# Side-chain swaps in a minibinder against a bacterial toxin

The target is a bacterial toxin, or possibly one domain of it.

Target sequence: MPIIRTRPLAFDDLAEIWSYIAEDSLNRADTFIDSIDRKFHELARSPHIGRSRNELLQGLCSFPVGRYIIFYLIIPGGIEVVRVLHASRDIDEQLNPQE

Starting binder sequence: MKPVALAAEVYKRTKNNEKPIKIGFAFGMLKLEAERPDSEDSIDYLLNFLRENATDEELEKFKSYLEDPEALEFFEKIVSKLQ

Here is the predicted structure of the unmutated complex.
């Protein structure tokens, strides 16, 4: 089984996204979590299908799922999920904290 | 399969209270992580989150939301790991 390591901030991201979608539909929110989990497994099996984002962080990759973007690092045996962010947000500020 | 079933039950009852929803979501994530290899660090993070954010009163209330015996068994297993 490929390795999927998830950072604390990525868990926070998922909770926030789930809660936001749940305001519209609990079923859609649960479906989103299932979709993200399936994509994590796909990326862990084929980590190089994402886009290289070295300009944001050395070694960082990204892959879109709907209106959200999975940011991850390739590690031995799989991936490490760094963040999951809405595509409309200022990605650089989210990954490189202000101040 | 509904990994975040507790979060959904909490949401139905407490829509305007973000913290209880995050507590329920953490249980769902623990269920997913329990099925993954090399997940000890993620599990430890989630358990510590629950220790820091969930009161005994909240946990008893959340327990009353669950009717599925398998969900109750998993819930009790997690609660026993908190202290």
């Amino acid at each position: 089984m490929p390795i999927i390591r998830t950072r604390p901030l990525a868990f926070d991201d998922l909770a926030e996204i789930w809660s936001y979608i749940a305001e519209d539909s609990l079923n859609r929110a649960d479906t989103f979590i299932d979709s993200i989990d399936r994509k994590f497994h796909e990326l862990a099996r084929s980590p190089h299908i994402g886009r290289s984002r070295n300009e944001l962080l050395q070694g960082l990759c990204s892959f879109p799922v709907g209106r959200y973007i999975i940011f991850y690092l390739i590690i031995p045996g799989g991936i490490e999920v760094v963040r999951v962010l809405h595509a409309s947000r200022d990605i650089d500020e989210q990954l490189n904290p202000q101040e | 399969m509904k990994p975040v079933a507790l979060a959904a039950e909490v949401y139905k009852r407490t829509k305007n209270n973000e913290k209880p929803i995050k507590i329920g979501f953490a249980f769902g994530m623990l269920k997913l992580e329990a099925e993954r290899p090399d997940s000890e660090d993620s599990i430890d993070y989630l358990l510590n989150f629950l220790r820091e954010n969930a009161t005994d009163e909240e946990l008893e209330k959340f327990k009353s939301y669950l009717e599925d015996p398998e969900a109750l068994e998993f819930f009790e297993k997690i609660v026993s790991k908190l202290q």

Every structure here is computed, and every binding outcome is inferred from those structures rather than measured.

## 1. Leucine 66 to valine

The first mutant shortens binder Leu66, a loop residue with no lasting target contact. By the model's reckoning, it is a weaker binder than the incumbent, which is the starting design. It has no reliable docked position, and the contacts do not explain why.

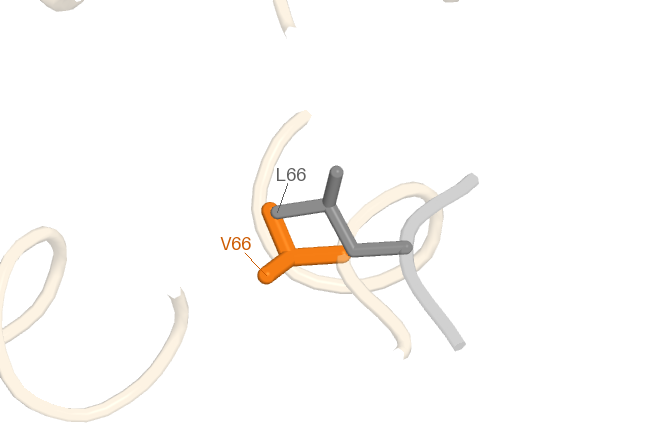
Leucine 66 to valine, with the old side chain gray and the new one orange; target residues, blue in other close-ups, are too distant to appear. Only one of the repeated predictions is pictured each time, with dashes for its possible hydrogen bonds; the text counts only contacts that most of the models share.

## 2. Aspartate 38 to isoleucine

Asp38, in a binder loop, forms a salt bridge with target Arg5. If you swap it for isoleucine, predicted binding goes down. The model cannot place this mutant with confidence, perhaps because a bulky, branched side chain suits the loop poorly.

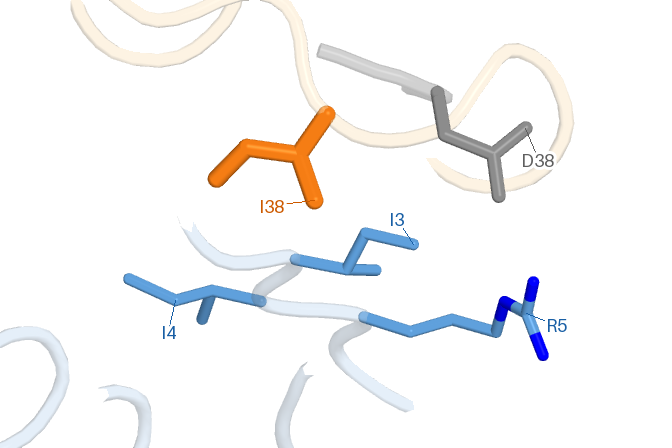
Aspartate 38 to isoleucine, overlaid on the incumbent's pose beside target Ile3, Ile4 and Arg5.

## 3. Tyrosine 45 to valine

Tyr45, in the binder's third helix, rests against target Pro8 and Phe11. Valine here is expected to lower affinity. No convincing complex emerges; valine is probably too short to cover those two rings.

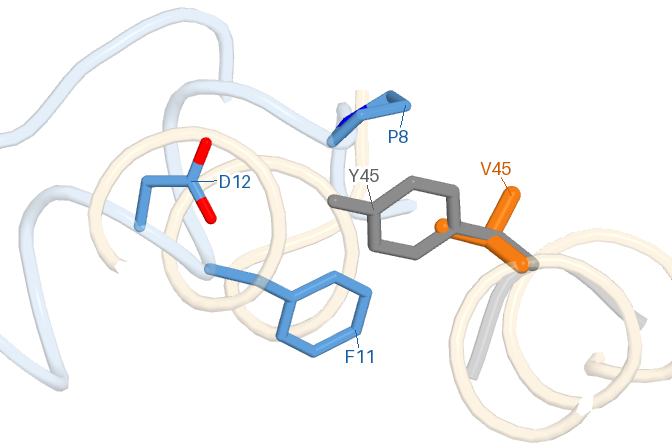
Tyrosine 45 to valine, overlaid on the incumbent's pose beside target Pro8, Phe11 and Asp12.

## 4. Tyrosine 11 to lysine

Tyr11, in the binder's first helix, lies against target Trp18, Ala22 and Leu26. With lysine in its place, the binder's modelled hold loosens. The docking becomes uncertain, suggesting that this particular incumbent depends on the ring's packing.

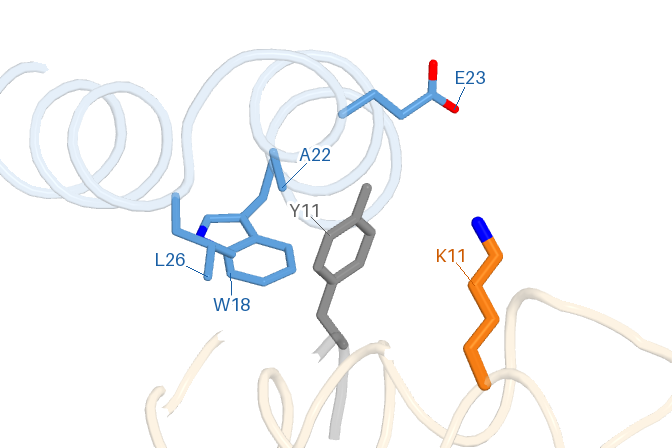
Tyrosine 11 to lysine, overlaid on the incumbent's pose beside target Trp18, Ala22, Glu23 and Leu26.

## 5. Aspartate 38 to glycine

This swap removes the binder side chain that pairs with target Arg5. With glycine, the binder is predicted to bind far more avidly, and the mutant becomes the incumbent. Gly38 only grazes target Ile3, but binder Lys2 gains a salt bridge to target Asp30, and binder Leu32 meets target Asp37. Glycine's small size and backbone freedom may let the whole binder seat better.

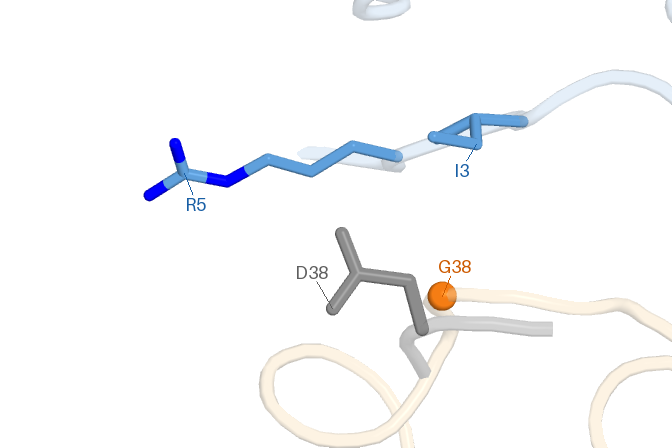
Aspartate 38 to glycine, with target Ile3 and Arg5.

## 6. Lysine 22 to histidine

Lys22, in the binder's second helix, brushes target Asp12 and Ala15. The model rates the histidine mutant a far weaker binder than the incumbent and finds no dependable pose. Shorter and mostly uncharged, histidine is probably a poorer partner for the nearby aspartate.

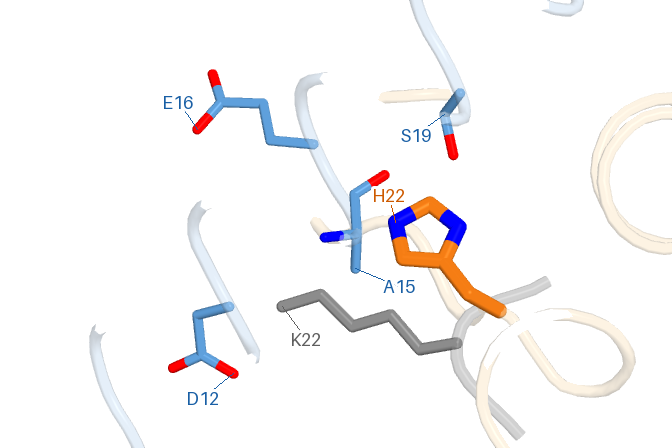
Lysine 22 to histidine, with target Asp12, Ala15, Glu16 and Ser19.

## 7. Phenylalanine 25 to serine

Phe25, in the binder's second helix, nestles among target Leu14, Ala15, Trp18 and Ile33. If you put serine here, computed binding drops sharply. The complex is poorly defined, likely because a small polar group leaves this hydrophobic patch unfilled.

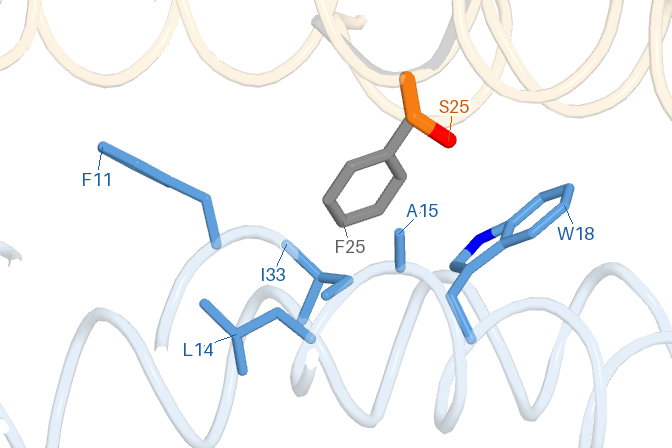
Phenylalanine 25 to serine, overlaid on the incumbent's pose beside target Leu14, Ala15, Trp18 and Ile33.

## 8. Phenylalanine 25 to methionine

Methionine offers the same target patch a flexible, nonpolar chain in place of binder Phe25. The swap is expected to lower affinity greatly. No trustworthy pose results, which suggests that the ring's shape matters as well as its hydrophobicity.

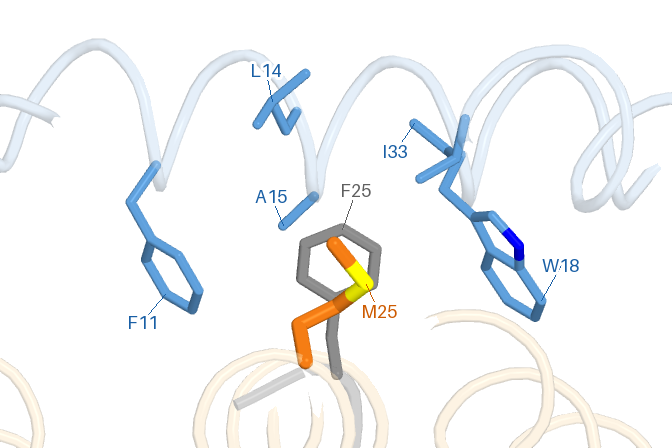
Phenylalanine 25 to methionine, with target Phe11, Leu14, Ala15, Trp18 and Ile33.

## 9. Methionine 29 to arginine

Met29, one turn further along the binder helix, touches target Phe11. Once arginine is present, the predicted hold loosens severely. The mutant finds no clear seat, plausibly because burying a charge in nonpolar surroundings is costly.

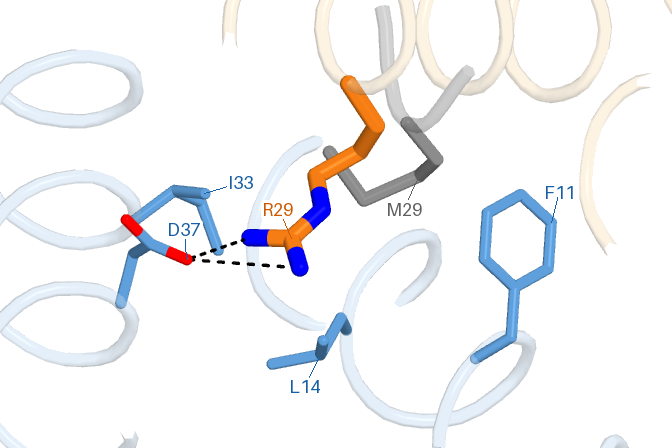
Methionine 29 to arginine, with target Phe11, Leu14, Ile33 and Asp37.

## 10. Serine 42 to threonine

Ser42, in the binder's third helix, hydrogen-bonds to the backbone of target Thr6 and contacts target Phe11. With threonine, the binder is predicted to bind far less avidly. Its placement is unreliable; the hydroxyl remains, but the added methyl group may crowd a tight site.

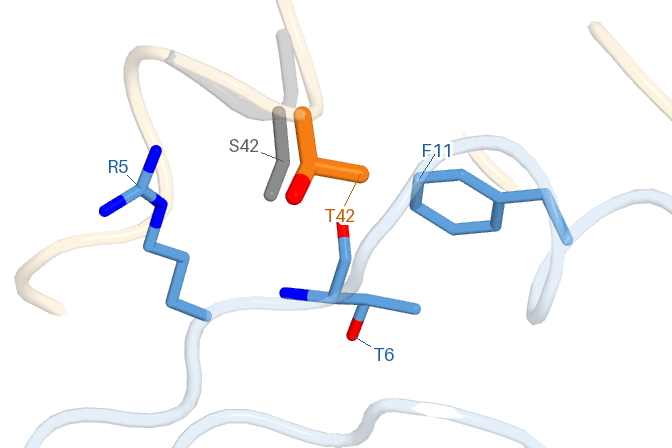
Serine 42 to threonine, overlaid on the incumbent's pose beside target Arg5, Thr6 and Phe11.

## 11. Tyrosine 45 to phenylalanine

This swap removes the hydroxyl of binder Tyr45, which covers target Pro8 and Phe11. By the model's reckoning, the mutant binds far more weakly than the incumbent. It lacks a credible pose. The hydroxyl seems to matter, although the contacts do not show how.

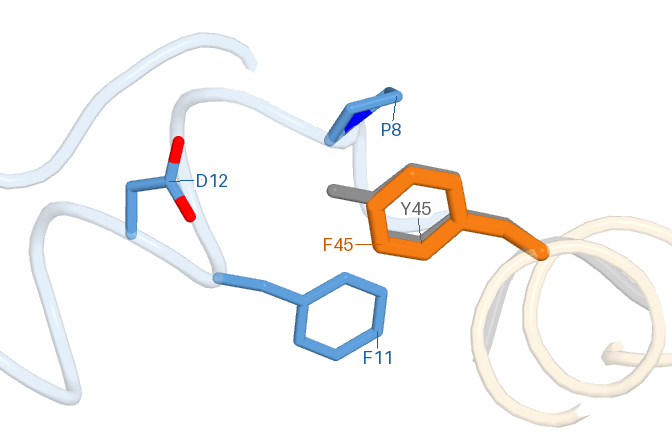
Tyrosine 45 to phenylalanine, overlaid on the incumbent's pose beside target Pro8, Phe11 and Asp12.

## 12. Valine 4 to phenylalanine

Val4, in the binder's opening loop, touches target Trp18, Asp30 and Ile33. If you make it phenylalanine, predicted binding goes up, giving a new incumbent. Phe4 leans on target Ile33, while binder Ala8 reaches target Leu26 and binder Met29 reaches target Leu14. The added nonpolar packing may outweigh the salt bridge lost between binder Lys2 and target Asp30.

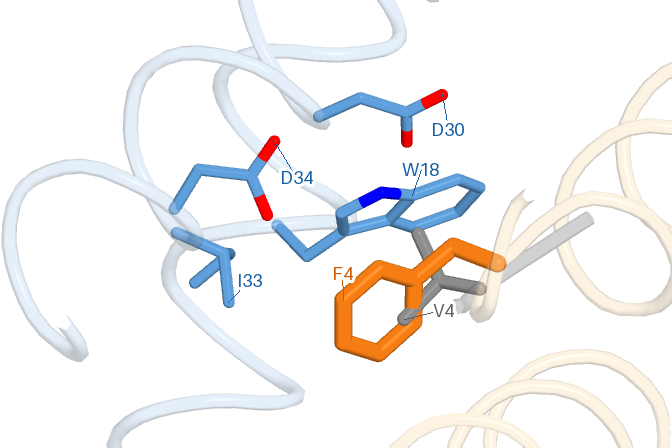
Valine 4 to phenylalanine, with target Trp18, Asp30, Ile33 and Asp34.

## 13. Tyrosine 11 to asparagine

Binder Tyr11 now contacts target Trp18, Ala22, Glu23 and Leu26. Asparagine is expected to leave affinity about the same, so the incumbent stays. Asn11 keeps only target Trp18, and binder Lys12 and Met29 lose their packing. Gains elsewhere may compensate: binder Lys2 hydrogen-bonds to target Asn27, and binder Phe4 and Phe25 meet target Trp18 and Phe11, respectively.

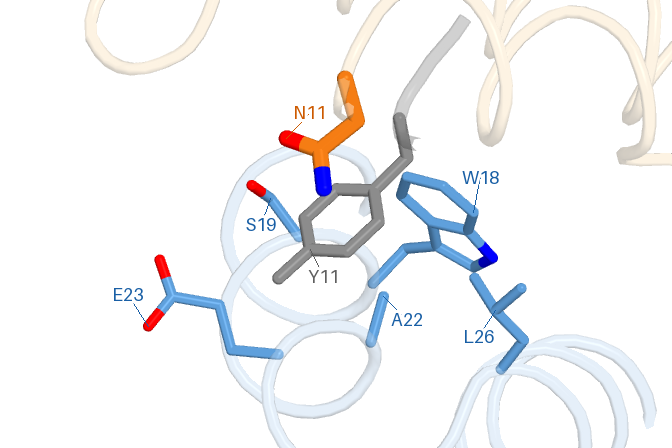
Tyrosine 11 to asparagine, with target Trp18, Ser19, Ala22, Glu23 and Leu26.

## 14. Lysine 22 to tyrosine

In this incumbent, binder Lys22 forms a salt bridge with target Asp12. When tyrosine replaces it, the modelled hold loosens. The ring lies against target Ala15, which apparently does not repay the lost charge pair.

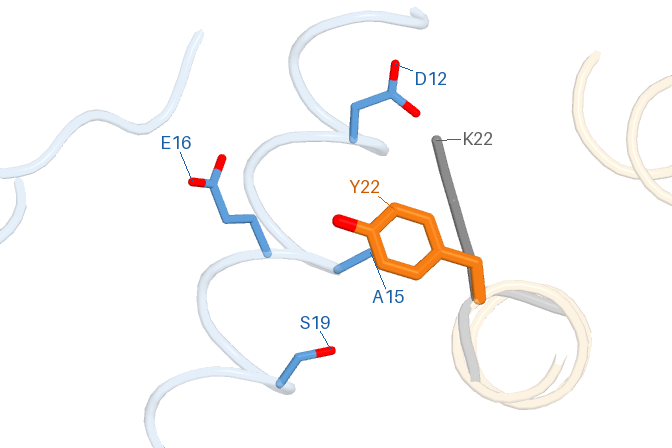
Lysine 22 to tyrosine, with target Asp12, Ala15, Glu16 and Ser19.

## 15. Lysine 22 to glycine

Here binder Lys22, the partner of target Asp12, becomes glycine. The mutant is predicted to bind far less avidly, and its docking is unresolved. Glycine offers neither charge nor packing and may also destabilize the helix.

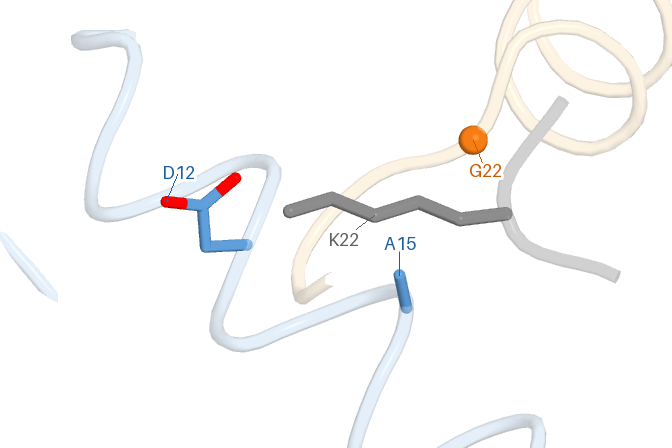
Lysine 22 to glycine, with target Asp12 and Ala15.

## 16. Tyrosine 11 to lysine

Lysine again replaces binder Tyr11, which touches target Trp18, Ala22, Glu23 and Leu26, this time in a binder carrying Phe4 and Gly38. By the model's reckoning, the mutant is a stronger binder, and it becomes the incumbent.

Lys11 still lies along target Trp18, Ala22 and Glu23, adding a salt bridge to Glu23 and hydrogen bonds to the side chain and backbone of target Ser19. Binder Phe4 and Ala8 gain contact with target Trp18, and binder Lys2 hydrogen-bonds to target Asn27, while binder Lys12 and Met29 lose their packing. The contrast with mutant 4 suggests that lysine pays off only when the rest of the binder is suitably seated.

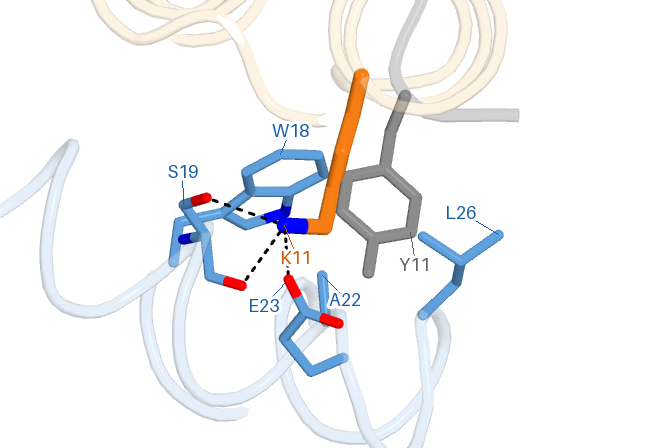
Tyrosine 11 to lysine, with target Trp18, Ser19, Ala22, Glu23 and Leu26.

## 17. Phenylalanine 25 to isoleucine

Binder Phe25 now touches target Phe11, Leu14, Ala15, Trp18 and Ile33. If you substitute isoleucine, computed binding falls steeply. Ile25 misses target Leu14 and Ile33, binder Ala8 leaves target Trp18, and binder Lys11 loses its bonds to target Ser19. An underfilled patch probably shifts the neighbouring helix too.

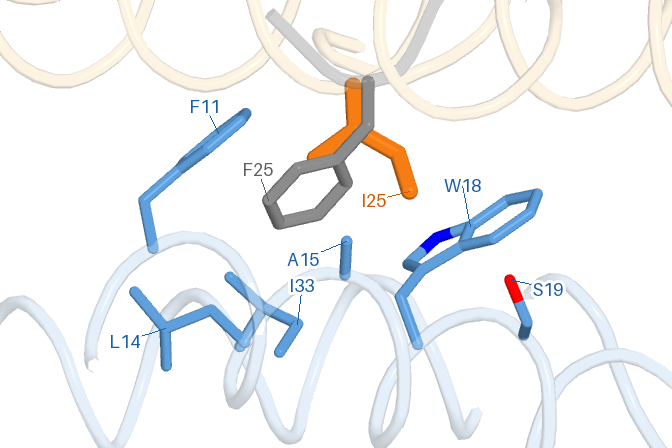
Phenylalanine 25 to isoleucine, with target Phe11, Leu14, Ala15, Trp18, Ser19 and Ile33.

## 18. Asparagine 16 to serine

Asn16, in a binder loop, hydrogen-bonds to target Glu23. Serine is expected to leave affinity essentially intact, and the incumbent stays. Ser16 makes no persistent target contact; the lost bond may matter little because binder Lys11 already engages that glutamate.

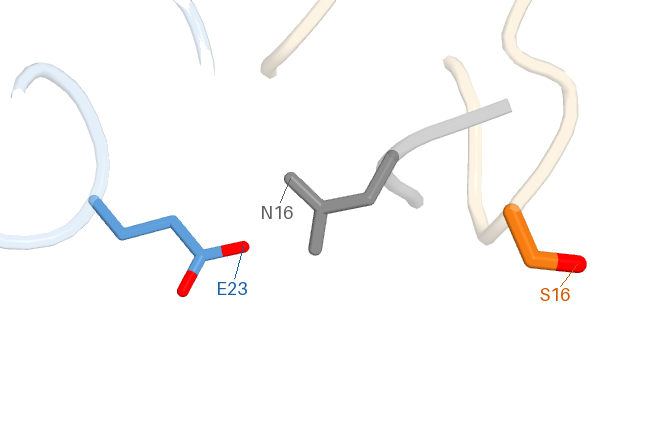
Asparagine 16 to serine, with target Glu23.

## 19. Phenylalanine 4 to isoleucine

Binder Phe4 sits against target Trp18, Asp30 and Ile33. With isoleucine present, the predicted hold loosens greatly, and no well-defined complex remains. Like valine, isoleucine branches near the backbone and may cover this surface less well than a ring.

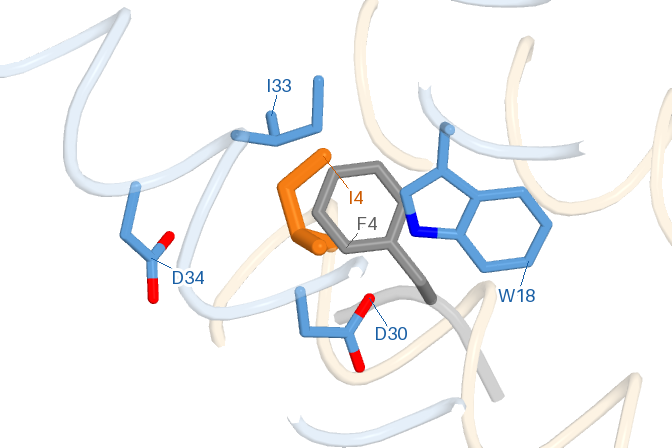
Phenylalanine 4 to isoleucine, with target Trp18, Asp30, Ile33 and Asp34.

## The final design and what the target wants

Mutant 16 is the best design overall, combining valine 4 to phenylalanine, tyrosine 11 to lysine and aspartate 38 to glycine. It is predicted to bind far better than the start, through a confidently modelled interface.

Final sequence: MKPFALAAEVKKRTKNNEKPIKIGFAFGMLKLEAERPGSEDSIDYLLNFLRENATDEELEKFKSYLEDPEALEFFEKIVSKLQ

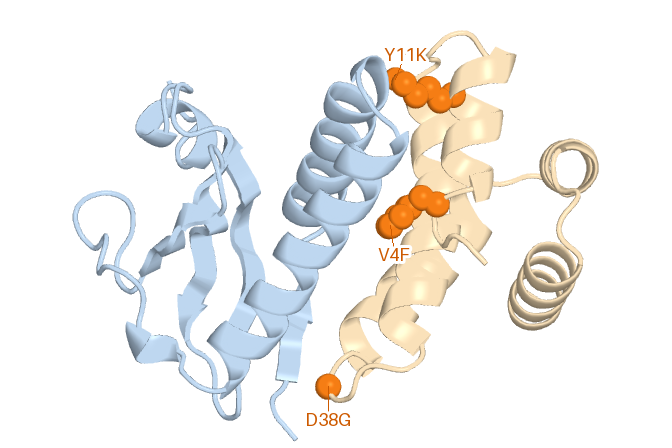
The final complex, with the target pale blue, the binder pale orange and the side chains that differ from the start as orange spheres.

The predictions favor a binder that covers target Phe11, Trp18 and their nonpolar neighbours with rings: phenylalanine at binder positions 4 and 25, and specifically tyrosine at 45. Binder Ala7, Ala8 and Ile21 add packing around target Trp18, as binder Ala26, Leu46 and Phe49 do around target Phe11.

Beside the target's N-terminal strand, they favor small residues. In the final model, binder Gly38 and Ser42 both hydrogen-bond to the backbone of target Ile4. Opposite target Asp12 and Glu23, they favor lysines at binder positions 22 and 11, although Lys11 helps only in the design already carrying Phe4 and Gly38. Binder position 16 accepts either asparagine or serine.

The predictions argue against nonaromatic replacements for the three rings, branched side chains at binder positions 38 and 42, arginine at 29, and loss of the positive charge at 22.